Side-chain edits in a minibinder against a thioredoxin-dependent peroxiredoxin

The starting design was a helical, 93-residue minibinder modeled against a thioredoxin-dependent peroxiredoxin from Pseudomonadota. All structures and effects on binding described here were computed, and none was tested experimentally.

Target sequence: MKTIEELELLKQGMIEQLPQDMLNIMESSLSDMLSKKLDSHALQYGDIAPNFSLLSTENQPINLYKLLENKPVVISFFRGSWCPFCVKELEHFENNLKLIQQEKNMHFIAISPQKSEISAQLKKEKSLSINILSDVENQVANKFGLVFTLPENVRELYKCLGAYLPDFNGDDSYKLPIPATYLIGQDKKIHFAYVNVNYMERADISALINSLD

Starting binder sequence: MRERLRGLTPAERNRAIGEALAEGLEEGDEELAREAVEEMSEEELREMIAAARSPNRASFGMLYPAYAPAFYYADGNEELLLEILEEELRRRQ

Structure prediction before any mutation:
């Protein structure tokens, strides 16, 4: 089953299970975020990707420009392990990891603001081998123009549903990256960008993989 | 409790169960909490038990939003909630 189909099933299941008042709050919050053009500063096709160094769950520093010396790099910015849409996307990348790394000869890294120990637990629970890097306080996401602040009117609902962001990220800013998928060429330029404020939607991996070839 | 659940849609049923469970935990009314858990399906029980043992409950909350408040009201009583859930699953075996 393709990731798009799995995300649609997840969305429909939530609609069927959510009380209408909770659904109204979530829809109103999403509508508000969409109206604010939160992605207006996001890096896009043709931009130079900024360098960065972040720690993996194995406590190894991963530097973007060093990776680019060898191969193009796919970067997936995700909100956190508390986001079921993000988790489904990471599982889809894991299922396609051999295609990305061996057949297309690309590196893959996933980035979120959540604490490294929580990312390590996600990898264990979902049997993921992908590199997940911790972007403390969204420093790298900010360089990519992806940072937004979760609206106040939805924070209590998130907490009630088990997504109390300070517990995941280690700070009380309520800042998150807009979910995004980038392909960075060895020329340090962005060759594919998918940025969507609607966190229930994700890039088609086929479009990503074919963007250099 | 079962009489209140008759004729309800799935969302209404889950809300009634979740409200009773959360109320039972908040008020220390174990009988009410156990009555609520008795109405959950085996799948729901297993998923909630797994969530109670996980540091990440958000996936459960998004799938079962009516039940998720029980974790909030169980703060300080997480062992009791897990015990009630596990006892009901064992009772059905």

From binder helix 1, N14 hydrogen-bonded to target Q17 and R15 lay against target P19, while the binder's loop residue N56 touched target F168. In helix 4, A58 met target W82 and A163, and M62 met target P84 and L161. In helix 5, P65 rested on target Q17 and L18, and A68 on target L161.

Mutant 1. For this binder, P55H with N56H was predicted to hinder binding. In the loop before helix 4, P55 had grazed target Q121 and N56 had touched target F168. With two histidines there, no reliable pose emerged, so neither edit could be singled out.

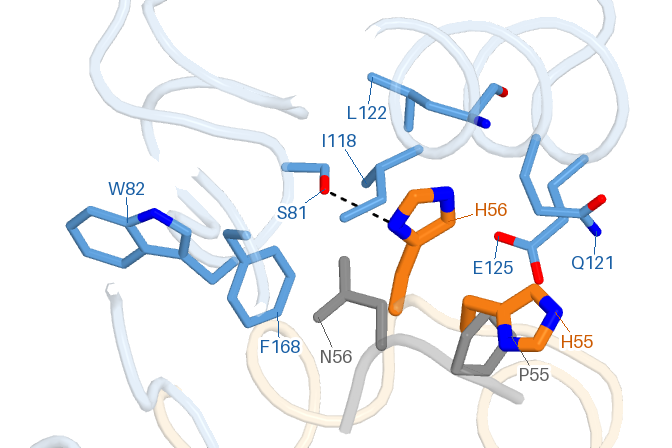
Binder edits P55H and N56H near target Q121 and F168, with old side chains in gray, new ones in orange and target residues in blue. Here and below, any dashes link polar atoms that lie close in one sampled model; the discussion ignores those that don't recur across predictions.

Mutant 2. The T9P and M62F variant was predicted to be beneficial and became the best design so far. Binder position 9, in a loop, made no lasting target contact before or after. F62 kept the methionine's contacts with target P84 and L161 and added M26, W82, Y158 and A163. The ring probably filled this hydrophobic pocket more completely, although the edits were not tested separately.

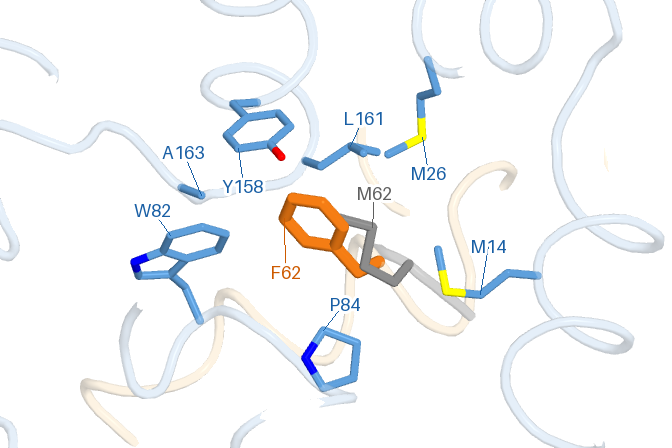
Binder edit M62F among target M26, W82, P84, Y158, L161 and A163.

Mutant 3. P55E with L63K made predicted binding stronger, and both edits were carried forward. Binder position 55 lost its contact with target Q121, and position 63 in helix 4 exchanged packing on target P84 for a faint touch on Q17. Elsewhere, binder P69 gained contact with target C160. The edited residues' own contacts did not explain the gain.

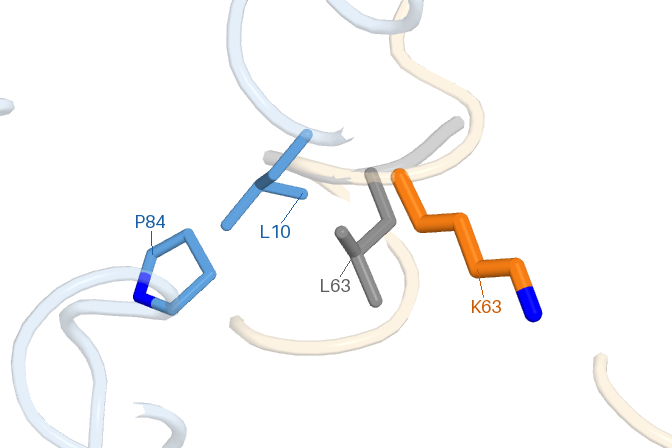
Binder edit L63K with target L10 and P84.

Mutant 4. A66I with A68I likely disfavored complex formation, and strongly. In binder helix 5, A66 had only brushed target Q17, while A68 had packed against target L161. The mutant could not be placed with confidence, perhaps because bulky, branched side chains did not fit where this helix approached the target.

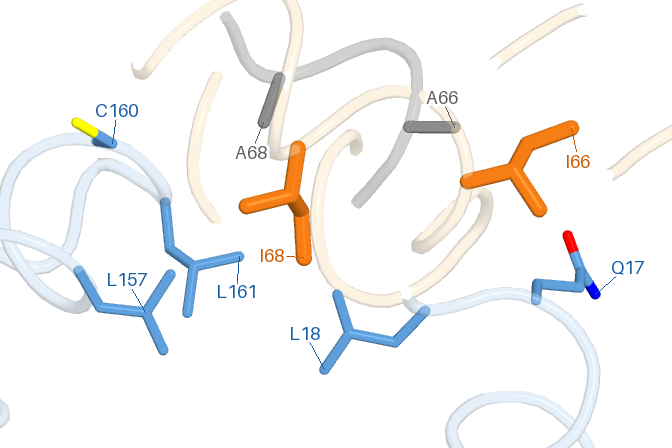
Binder edits A66I and A68I near target Q17, L18 and L161.

Mutant 5. A11L with F62N was likely a major setback. L11 in binder helix 1 packed on target Q17, where alanine had skimmed E16, but N62 retained only target P84 from the pocket. The pose shifted, bringing binder P69 onto target L18, P19 and M22 and breaking contacts made by binder N14, R15 and N56. A small polar amide was probably a poor substitute for the buried ring.

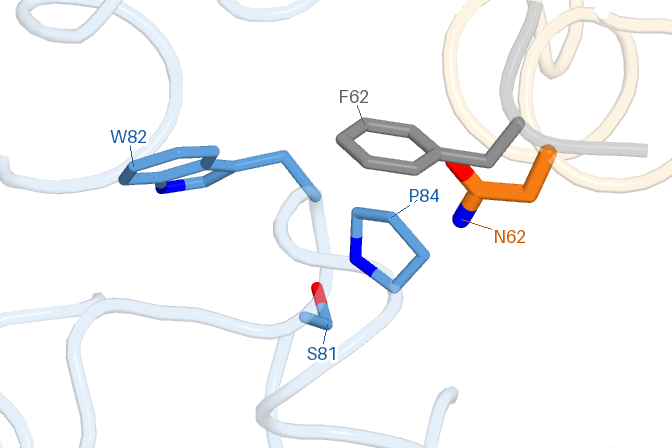
Binder edit F62N near target S81, W82 and P84, with the old binder laid onto the new pose.

Mutant 6. In the model, R57H with Y72M hindered binding. H57 in binder helix 4 packed on target G162, replacing a marginal contact with L161, while M72 in helix 5 lost the tyrosine's light touch on target E156. Binder S59 gained a hydrogen bond to the target S81 backbone and binder Y64 met target Q17, but binder P69 left target C160. The added contacts apparently did not offset the losses.

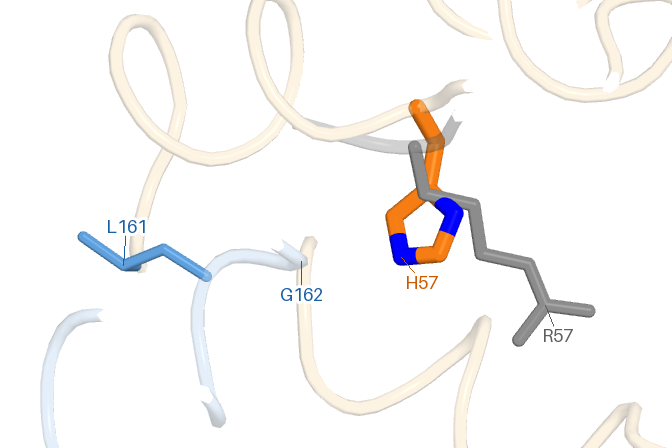
Binder edit R57H beside target L161 and G162.

Mutant 7. The computed verdict on R15E with S54A was strongly detrimental. Binder R15 had lain against target P19, and loop residue S54 had just reached target E125. No dependable pose remained. Reversing the charge at position 15 may have caused repulsion from the nearby acidic target residues E16 and D21, although S54A could also have contributed.

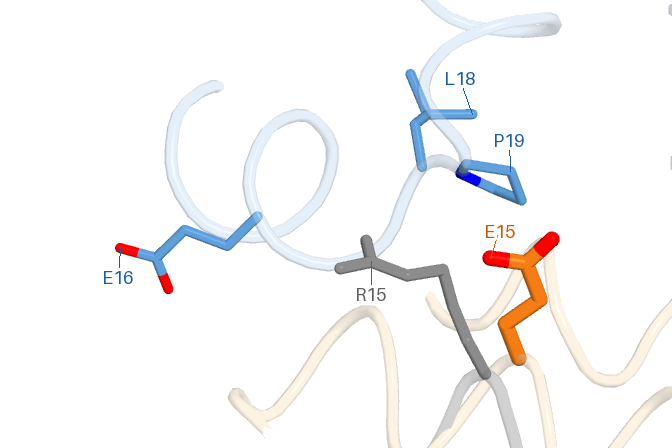
Binder edit R15E near target E16, L18 and P19.

Mutant 8. N14Y with A68W made predicted binding much weaker. Binder N14 had hydrogen-bonded to target Q17 and A68 had sat against target L161, whereas the mutant had no well-defined pose. Tryptophan plausibly overfilled the space at position 68, but the replacement of the N14 amide offered a second explanation.

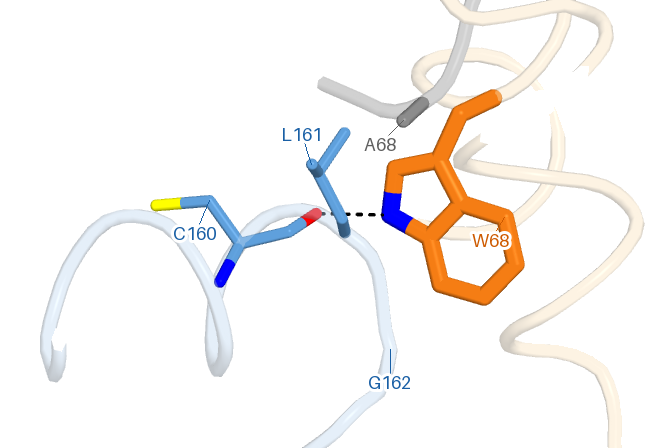
Binder edit A68W beside target C160, L161 and G162.

Mutant 9. N56D with K63R likely disfavored complex formation. Binder N56 had packed on target F168, whereas D56 placed a negative charge close to target E125. Binder position 63 grazed target Q17 as either lysine or arginine. Repulsion between the two carboxylates was therefore the more apparent cause.

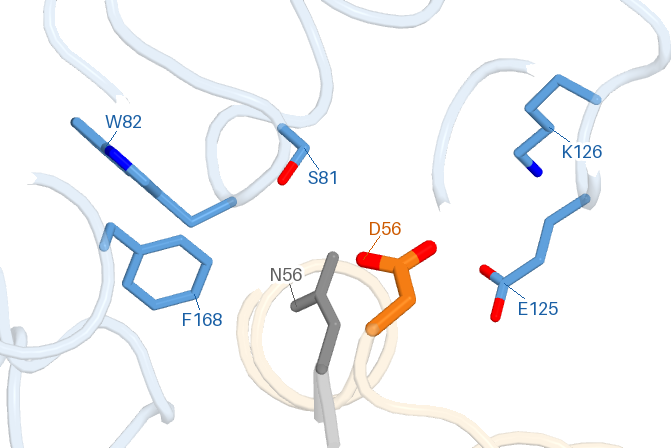
Binder edit N56D near target S81, E125, K126 and F168.

Mutant 10. N14R with K63R was likely a large step backward. Binder R14 still hydrogen-bonded to target Q17, while R63 lost its slight contact with that residue. The binder shifted, with P65 reaching target M14 and P69 reaching target M22, but R15, N56 and A58 came off target P19, F168 and W82, respectively. Preserving one hydrogen bond did not preserve the surrounding interface.

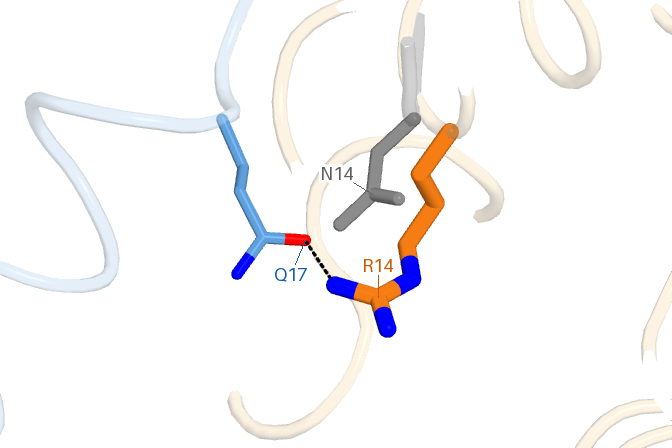
Binder edit N14R with target Q17.

Mutant 11. For this binder, G61V with P65V was predicted to be roughly binding-neutral, and the pair was not kept. V61 in helix 4 packed on target L161, which glycine had scarcely reached, and V65 added target M14 to the proline's contacts with Q17 and L18. In a shifted pose, binder R15 and R57 hydrogen-bonded to the backbone of target E16 and C160, respectively, while earlier contacts of binder N14, R15 and N56 were lost. Gains and losses seemed to cancel.

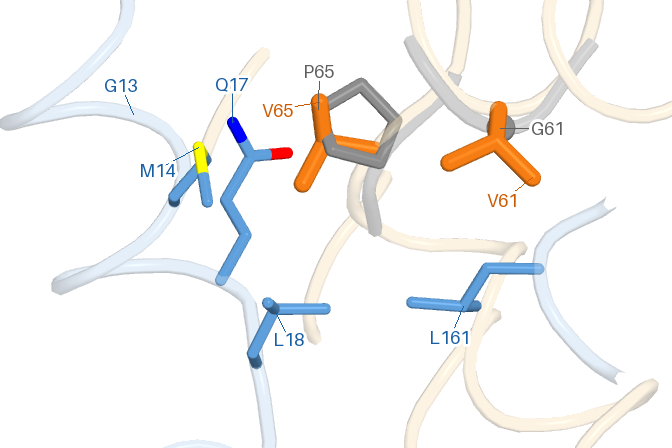
Binder edits G61V and P65V near target M14, Q17, L18 and L161, with the old binder laid onto the new pose.

Mutant 12. The G61R and Y72I variant was predicted to be highly detrimental. Binder G61 and Y72 had made only glancing contacts with target L161 and E156, respectively, yet the mutant yielded no credible pose. Since valine had been tolerated at position 61, the length and charge of arginine may have been the difficulty beside the hydrophobic pocket. A role for Y72I was not excluded.

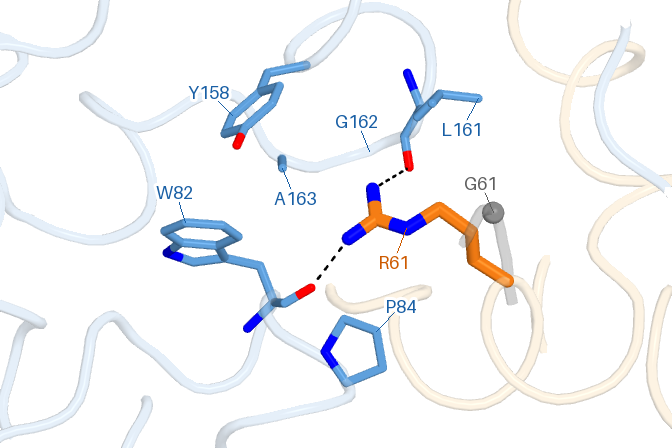
Binder edit G61R near target W82, P84, Y158 and L161.

Mutant 13. A66Q with A68V made modeled binding far weaker. Binder Q66 brushed target Q17 as alanine had, and V68 touched target L18 and C160 as well as L161. The pose moved, however, and although new contacts formed elsewhere, binder R15, N56 and A58 lost target P19, F168 and A163, respectively. Together with the isoleucine and tryptophan mutants, this suggested little room at position 68, though each carried a second edit.

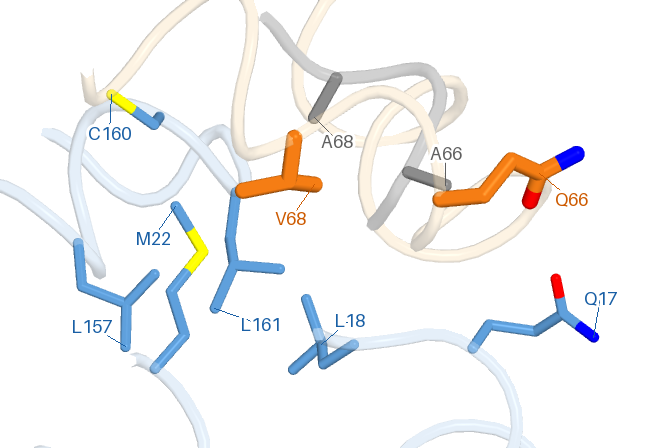
Binder edits A66Q and A68V near target Q17, L18, C160 and L161.

Mutant 14. S59I with P69A likely favored complex formation, and this mutant became the best design so far. In binder helix 4, S59 had lacked a stable contact, whereas I59 packed against target P84. In helix 5, A69 touched target C160 more lightly than proline had, and Y72 gained contact with target K159. Isoleucine probably extended the nonpolar surface beside binder F62, and alanine may have let helix 5 settle differently; their contributions were not separated.

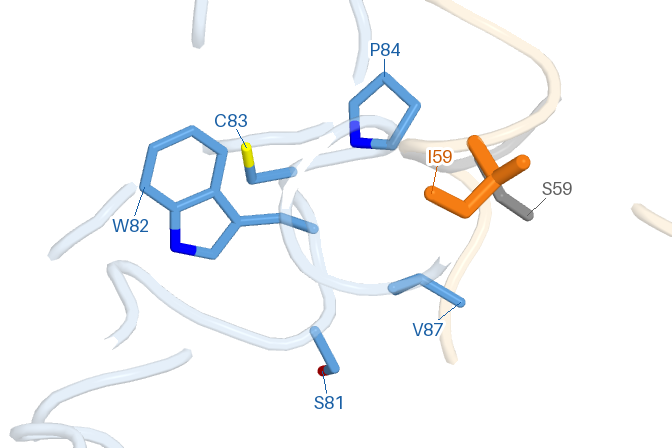
Binder edit S59I near target W82, C83, P84 and V87.

Mutant 15. S54Y with P65L was likely a substantial setback. Binder Y54 lost the serine's faint contact with target E125, while L65 added target M14 to Q17 and L18. The pose changed and other contacts appeared, but binder N14 lost its hydrogen bond to target Q17, and binder R15 lost both target P19 and a salt bridge to target D21. Leucine may have exceeded the space that accommodated valine, though S54Y could have shared the blame.

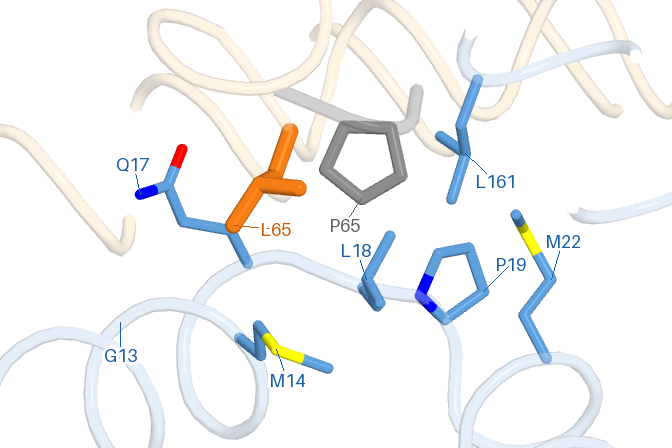
Binder edit P65L near target M14, Q17, L18 and P19.

Mutant 16. For this binder, I59F with F62Y was predicted to hinder binding severely. F59 left target P84 for L122, E125 and K126, and Y62 kept only P84 of the pocket residues. The binder shifted, again losing the earlier contacts of N14 and R15. The tyrosine hydroxyl may have been hard to bury, or the larger residue at position 59 may have displaced helix 4.

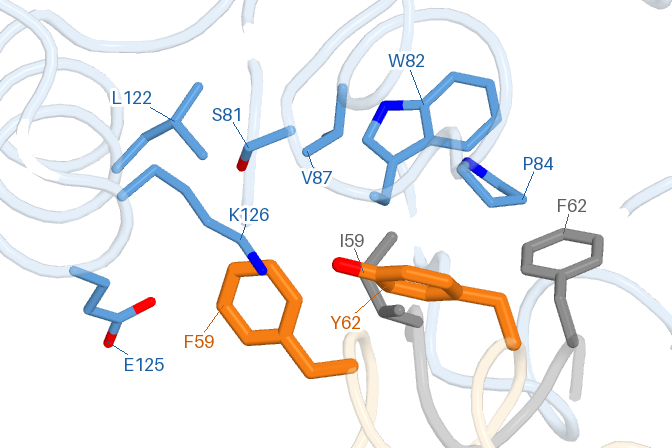
Binder edits I59F and F62Y near target W82, P84, L122, E125 and K126.

The best design overall was mutant 14, which carried T9P, P55E, S59I, M62F, L63K and P69A. It was predicted to bind far better than the starting design, with a confidently modeled interface.

Final binder sequence: MRERLRGLPPAERNRAIGEALAEGLEEGDEELAREAVEEMSEEELREMIAAARSENRAIFGFKYPAYAAAFYYADGNEELLLEILEEELRRRQ

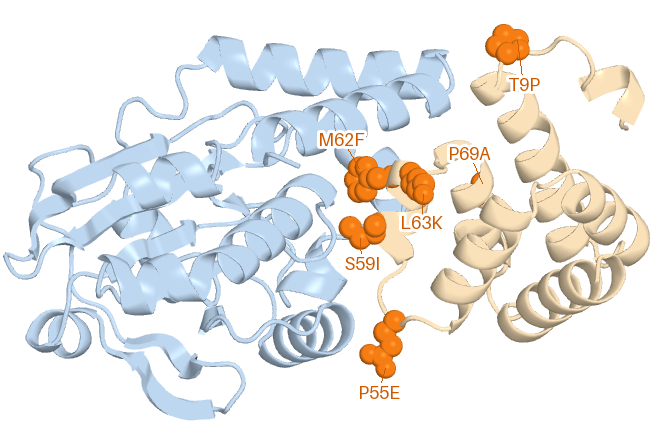
The final complex, with the target in pale blue, the binder in pale orange and side chains that differ from the start as orange spheres.

The predictions favored a hydrophobic core built on phenylalanine at binder position 62, in the pocket formed by target M14, M26, W82, P84, Y158, L161 and A163. Around it, they favored isoleucine at 59 against target P84 and compact residues where the helices lay close: A58 on target W82, G162 and A163, P65 on target Q17 and L18, and A68 on target L161.

At the rim, the favored design paired binder N14 with target Q17, and positively charged R15 with target P19 and D21, with binder A11 alongside. Neutral N56 hydrogen-bonded to target S81 and packed on F168, while Y72 hydrogen-bonded to target E156 and lay against K159 and C160.

With the caveat that every edit was tested in a pair, the predictions argued against polar groups at binder position 62, anything larger than alanine at 68, arginine at 61 and negative charge at 15 or 56. Extra contacts gained by shifting the binder out of its pose brought no predicted benefit.